# Tuning a nanobody against a colicin D immunity domain protein

The starting design was a nanobody that laid all three CDR loops against its target, a colicin D immunity protein domain-containing protein from Burkholderiaceae. Nothing was measured in a lab: the structures and outcomes alike were computed.

Target sequence, possibly one domain of the protein: MSSRYTKADLTILVERFASRGISAVAFERAYMATWRACRDNGQLQDAPATDQRYFDAVFCAVDNYCSDPELRDEGEFDDQMLLGEIFKINSQWGAS

Starting nanobody, numbered sequentially rather than by an antibody scheme: QVQLVESGGGLVQAGGSLRLSCAASGRTDYILQMGWFRQAPGKEREIVGAINVPIGRTYYADSVRGRVTISRDYAQNTVYLQMNSLKPEDTAVYYCAAAEELYGFMENFLDDADYWGQGTQVTVSS

CDR1 rested on the target helix carrying Val25, Arg29 and Ala30. CDR2 reached the helix carrying Asp9, Ile12, Leu13 and Arg16, while CDR3 ran along the target's N-terminal loop, from Ser3 to Tyr5. Each candidate was compared with the parent sequence, meaning the best design up to that point.

## CDR3 and the target's N-terminal loop

Predicted affinity fell sharply after Leu102 to Arg and Gly104 to Pro. Leu102 had packed against target Tyr5, Ala33 and Thr34, and Gly104 had hydrogen-bonded to the Tyr5 backbone. Neither replacement held a contact, and binder Met106 lost its backbone bond to target Ser3. Arginine brings charge to a largely nonpolar patch and proline lacks a backbone NH, so either could have been responsible.

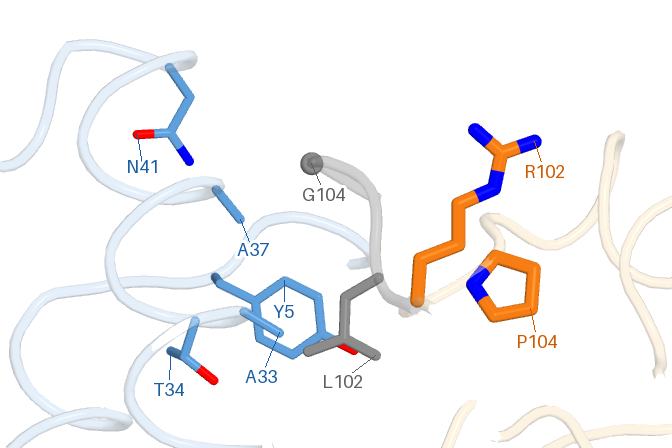
Leu102 to Arg and Gly104 to Pro near target Tyr5, Ala33 and Thr34, with old side chains gray, new ones orange and target residues blue. Each close-up shows one of several predicted models, with close polar atoms joined by dashes; a bond that most other predictions lack is treated as absent in the text.

The binder bearing Phe105 to Leu and Met106 to Tyr was predicted to engage less tightly than the parent sequence. Leu105 gave up phenylalanine's packing on target Ser3 and Arg4. Tyr106 only grazed Ser3 and Tyr5, without methionine's backbone bond, and binder Glu107 lost its hydrogen bond to Ser3. The reshaped loop apparently fitted this stretch less well.

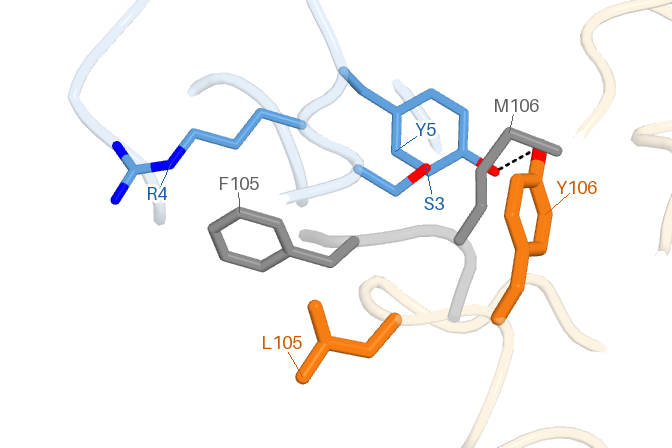
Phe105 to Leu and Met106 to Tyr beside target Ser3, Arg4 and Tyr5.

## Where the loops meet the helices and Tyr5

Leu32 to Arg in CDR1, with Glu107 to Thr in CDR3, appeared to compromise predicted binding severely. Leu32 had packed on target Arg29 and Ala30, and Glu107 had bonded to Ser3. The candidate could not be placed reliably, so its contacts were unknown. Repulsion between the new arginine and target Arg29 was one plausible cause.

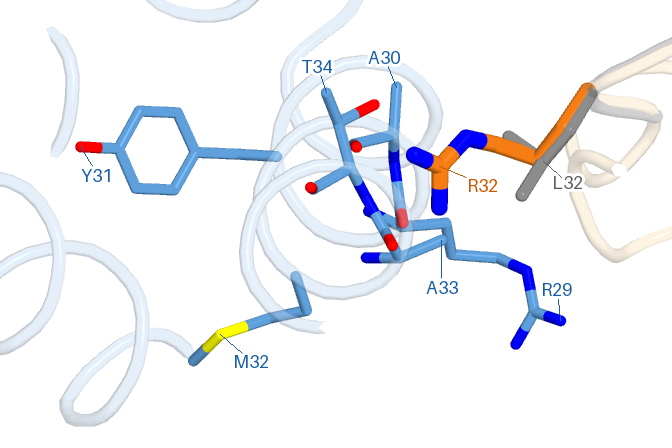
Leu32 to Arg, laid onto the earlier design's pose, near target Arg29 and Ala30.

Modeling suggested that the binder lost much of its affinity upon Asn52 to Ser in CDR2 and Gly104 to Arg. Both original residues had hydrogen-bonded to target Tyr5, whereas the shorter Ser52 hardly reached it and Arg104 merely brushed Ser3. Binder Ile55 also slipped off target Ile12, and Met106 lost its hold on Tyr5 and its bond to Ser3. Arg104 may additionally have been unwelcome near target Arg4.

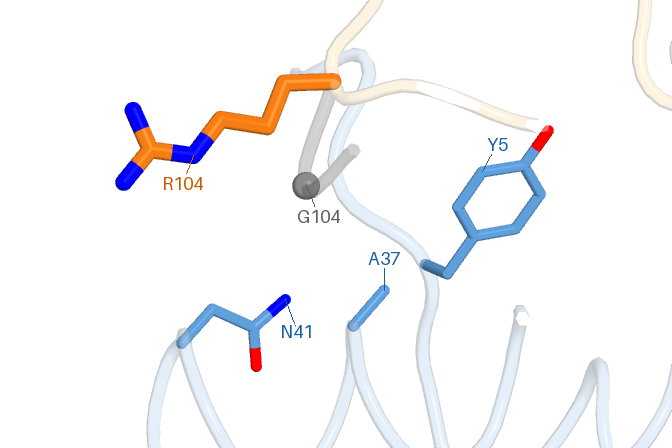
Gly104 to Arg near target Tyr5, Ala37 and Asn41.

With Asn52 to Gly and Leu102 to Val, predicted binding suffered. Glycine had no side chain to bond with target Tyr5, and the smaller valine kept Tyr5 and Ala33 but missed Thr34. Binder Ile55 picked up target Thr34 and binder Arg57 reached Tyr5 and Thr6, but contacts with target Val25, Ile12 and Ser2 disappeared. The rearrangement seemingly did not make up for the trimmed side chains.

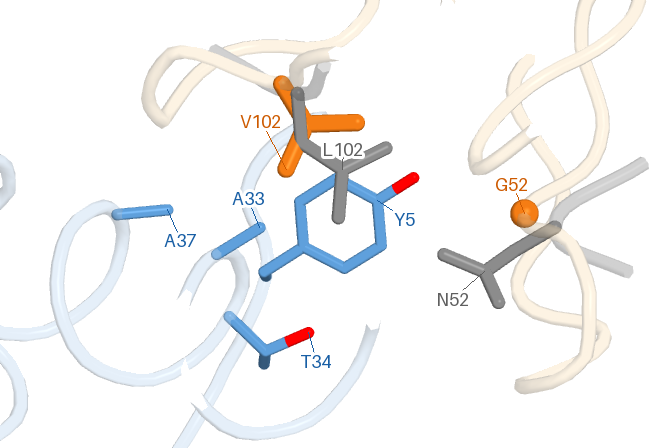
Leu102 to Val and Asn52 to Gly around target Tyr5, Ala33 and Thr34.

Computed affinity dropped steeply after Ile55 to Lys in CDR2 and Glu101 to Gln in CDR3, and no dependable pose emerged. Ile55 had packed on target Asp9, Ile12 and Leu13, while Glu101 had only skimmed Arg36. A lysine near Asp9 might look attractive, but it would also put charge against hydrophobic side chains and close to target Arg16, which may have mattered more.

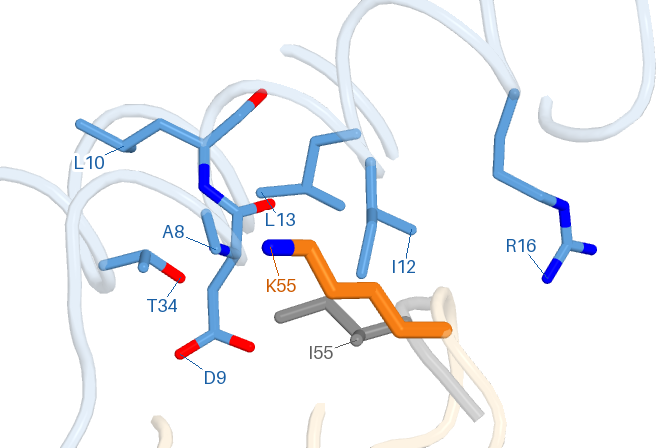
Ile55 to Lys, laid onto the earlier design's pose, among target Asp9, Ile12, Leu13 and Arg16.

## CDR3 positions 104 to 106

The binder carrying Gly104 to Asp and Met106 to Pro was predicted to engage about as tightly as the parent sequence, which was kept. Asp104 packed on target Tyr5 in place of glycine's backbone bond, and Pro106 made no lasting contact. The bonds from binder Arg57 to target Ser2 and from Glu107 to Ser3 also went. These N-terminal contacts therefore looked replaceable, at least with aspartate at 104.

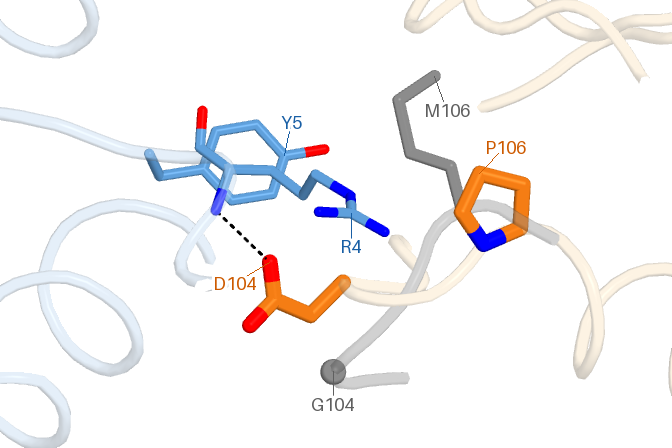
Gly104 to Asp and Met106 to Pro near target Arg4 and Tyr5, with the old binder laid onto the new pose.

Phe105 to Tyr with Met106 to Leu appeared to weaken predicted binding drastically. The original pair had covered target Ser3, Arg4 and Tyr5, and the candidate had no trustworthy pose. The old contacts did not explain why such conservative substitutions cost so much when proline at 106 had been tolerated.

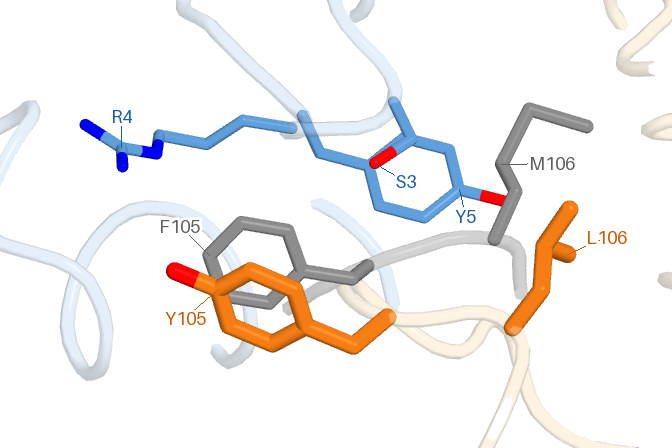
Met106 to Leu and Phe105 to Tyr, laid onto the earlier design's pose, beside target Ser3, Arg4 and Tyr5.

Modeling suggested that the binder roughly retained its affinity upon Gly104 to Glu and Phe105 to Tyr, so the parent sequence stayed. Glu104 packed on target Tyr5 and hydrogen-bonded to its backbone. Tyr105 left Ser3 and Arg4 for a faint contact with Met1 and Ser2, and binder Met106 and Glu107 lost their bonds to Ser3. Again an acid at 104 may have offset a looser loop, and Tyr105 was evidently not ruinous in every setting.

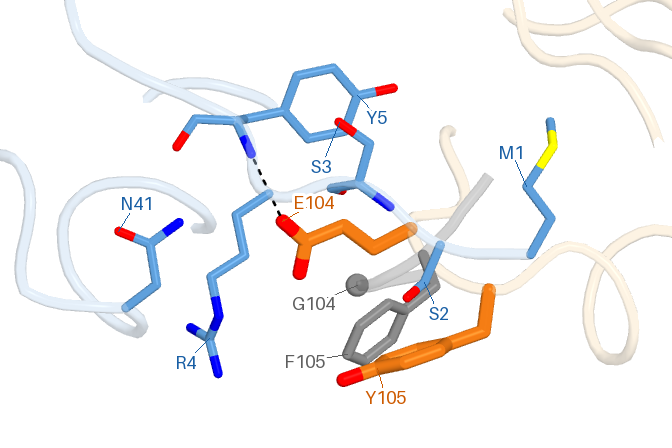
Gly104 to Glu and Phe105 to Tyr along target Met1 through Tyr5, with the old binder laid onto the new pose.

## CDR1 and CDR2 along the helical face

As for Ile55 to Gln and Tyr59 to Asp, both in CDR2, predicted binding declined. Gln55 still packed on target Ile12 and Leu13 and gained hydrogen bonds to Arg16 and Thr34, but it left Asp9. Asp59 dropped tyrosine's light touch on target Ser3, and CDR3 loosened from Ser3, Arg4 and Tyr5. New hydrogen bonds did not guarantee a gain, perhaps because burying a polar group carries its own cost.

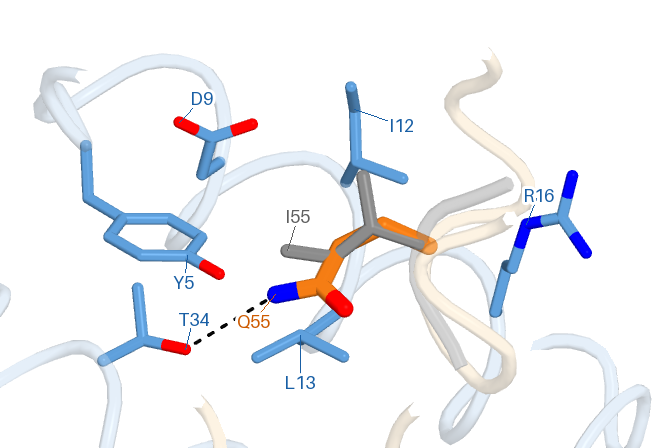
Ile55 to Gln among target Asp9, Ile12, Leu13, Arg16 and Thr34.

Expected affinity was greatly reduced after Tyr30 to Trp in CDR1 and Tyr59 to Pro, with no convincing pose. Tyr30 had lain on target Val25 and Arg29, whereas Tyr59 had been marginal to the interface. Tryptophan may have been too bulky, or proline may have distorted the strand supporting CDR2.

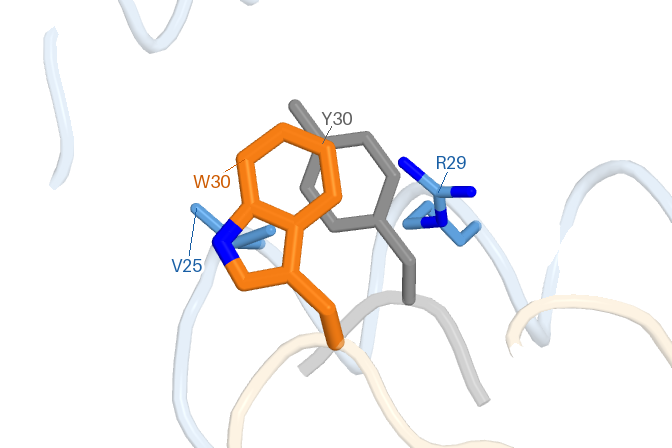
Tyr30 to Trp against target Val25 and Arg29.

The binder with Arg57 to Val and Phe105 to Gln was predicted to engage far less tightly than the parent sequence, and could not be positioned with confidence. Arg57 had formed a salt bridge with target Asp9 and bonded to the backbone of Ser2 and Arg4, none of which a valine side chain can do. Phe105's aromatic packing on Ser3 and Arg4 was removed too, so the blame could not be divided.

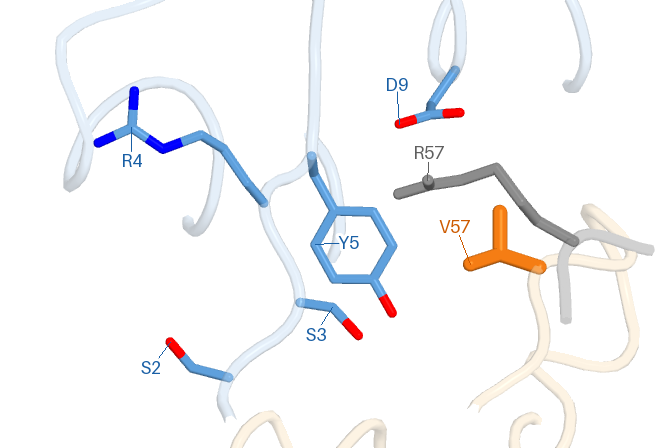
Arg57 to Val near target Ser2, Arg4 and Asp9.

Asp29 to Asn in CDR1, with Gly104 to Ser, appeared to damage predicted binding heavily and left the pose uncertain. Asp29 had packed on target Val25, and Gly104 had bonded to the Tyr5 backbone. Those contacts did not account for so large an effect, although losing a negative charge near an arginine-bearing face might have contributed.

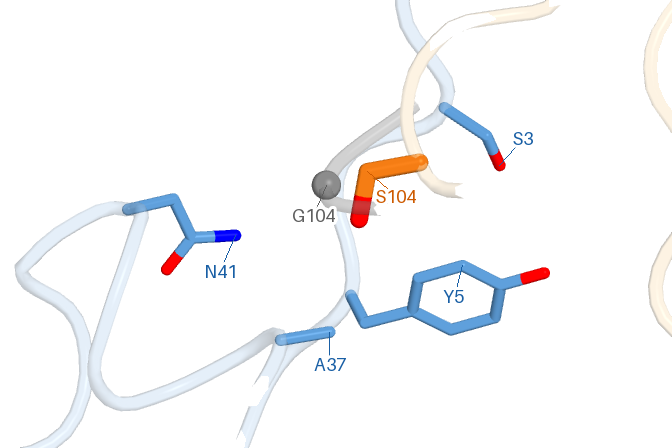
Gly104 to Ser near target Ser3, Tyr5 and Ala37.

## The residues surrounding target Tyr5

Modeling suggested that the binder gained affinity upon Asn52 to Asp and Pro54 to Asn in CDR2, and this candidate became the parent sequence. Asp52 kept the hydrogen bond to target Tyr5 and also packed against it. Asn54 preserved proline's backbone bond to target Arg16 and its packing on Ala30, while adding Ile22. A charged hydrogen-bond acceptor or the wider contact could have helped, but neither substitution was tested alone.

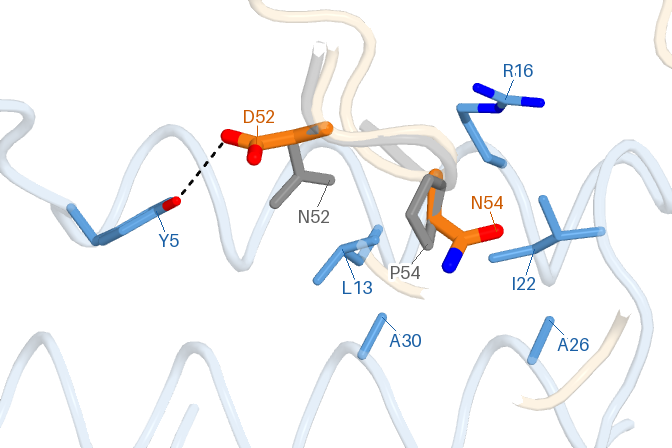
Pro54 to Asn and Asn52 to Asp near target Tyr5, Arg16, Ile22 and Ala30.

With Asp52 to Leu and Leu102 to Met, predicted binding fell below that of the new parent sequence. Met102 covered the same target Tyr5, Ala33 and Thr34 as leucine had. Leu52 packed on Tyr5 but could not hydrogen-bond to it, and binder Ile55 lost its own contact there. The missing bond was the likelier cause, consistent with the serine and glycine candidates at 52.

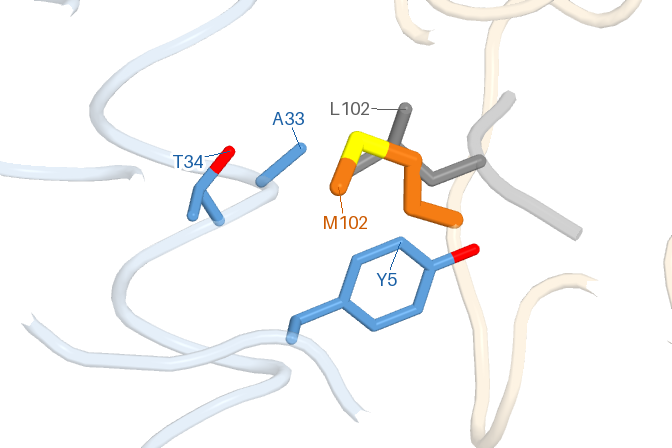
Leu102 to Met against target Tyr5, Ala33 and Thr34.

Computed affinity was essentially unchanged after Leu102 to Ile and Tyr103 to Ile, and neither was kept. Ile102 held target Tyr5 and Ala33 but not Thr34, and Ile103 shed tyrosine's slight contact with Tyr5. This suggested that packing on Thr34 was optional and that the ring at 103 contributed little.

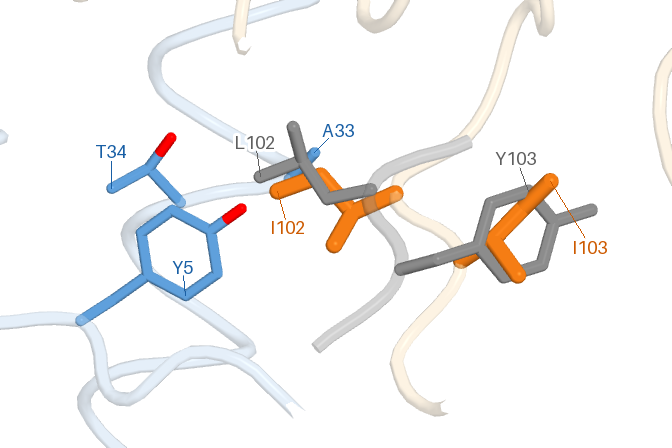
Leu102 to Ile and Tyr103 to Ile near target Tyr5, Ala33 and Thr34.

The binder bearing Gly104 to Asp and Asp112 to Leu was predicted to engage about as tightly as the parent sequence, which again stayed. In that parent, Gly104 bonded to the backbone of target Ser3, whereas Asp104 just brushed Met1. CDR3 position 112 had no persistent contact with either side chain. The glycine's backbone bond once more seemed dispensable.

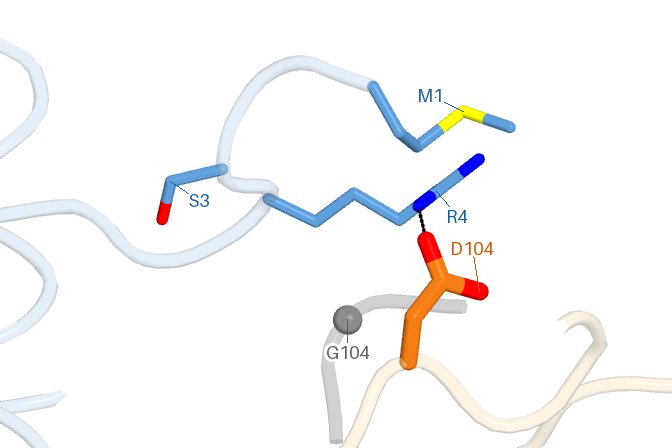
Gly104 to Asp near target Met1, Ser3 and Arg4.

Gln33 to Ile in CDR1, with Gly104 to Asp, appeared to boost predicted binding, and both were carried forward. Ile33 exchanged glutamine's hydrogen bond to target Tyr5 for a glancing contact. Asp104 traded the backbone bond to Ser3 for light contacts with target Ser3, Arg4, Tyr5 and Ala37. Asp104 had appeared in neutral candidates, which hinted at a role for Ile33, but it was never isolated and the contacts did not explain the gain.

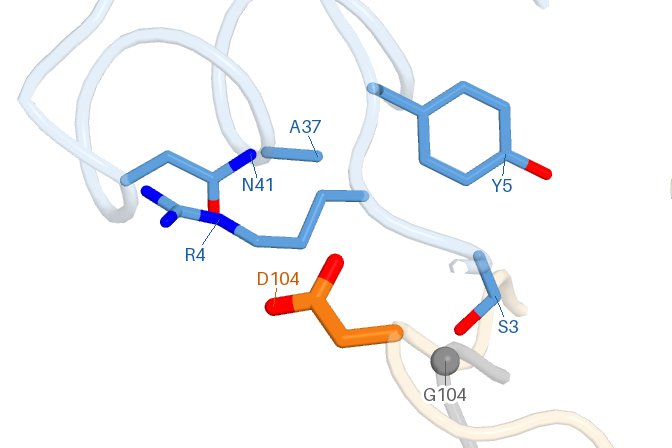
Gly104 to Asp near target Ser3, Arg4, Tyr5 and Ala37.

## The resulting interface

The best design overall combined Gln33 to Ile, Asn52 to Asp, Pro54 to Asn and Gly104 to Asp. It was predicted to bind far better than the starting design, with a confidently modelled interface.

Final nanobody: QVQLVESGGGLVQAGGSLRLSCAASGRTDYILIMGWFRQAPGKEREIVGAIDVNIGRTYYADSVRGRVTISRDYAQNTVYLQMNSLKPEDTAVYYCAAAEELYDFMENFLDDADYWGQGTQVTVSS

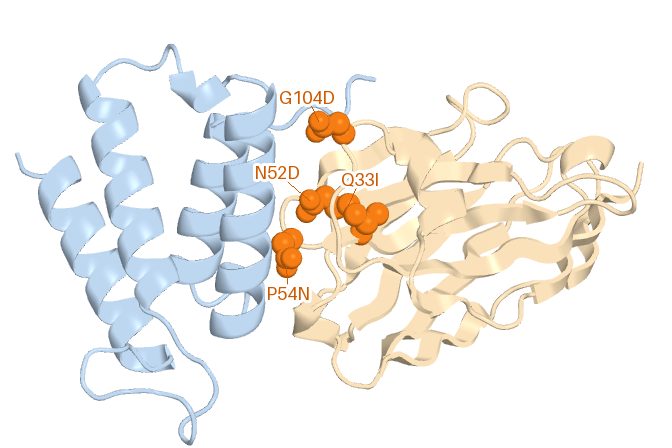
The whole final complex, with the target pale blue, the binder pale orange and the side chains that differ from the start shown as orange spheres.

The predictions favored a binder that surrounded target Tyr5 with both polar and nonpolar partners. That meant a hydrogen-bond acceptor at binder position 52, best as Asp alongside Asn54, and a midsized aliphatic residue, Leu or Ile, at 102 against Tyr5 and Ala33. Ile55 supplied hydrophobic packing on target Tyr5, Ile12 and Leu13, the backbone at 54 and 55 bonded to Arg16, and Arg57 supplied the positive charge for Asp9. In CDR1, Asp29 bonded to target Ser23, while Tyr30 and Leu32 covered Val25, Arg29 and Ala30.

CDR3's grip on the target's first few residues was more negotiable, particularly with an acid at 104, and position 33 did not need its hydrogen bond. Because substitutions came in pairs, the warnings remain inferences. The predictions disfavored positive charge at 32, 55, 102 or 104, proline at 59 or 104, and giving up either the hydrogen bond at 52 or the salt bridge at 57.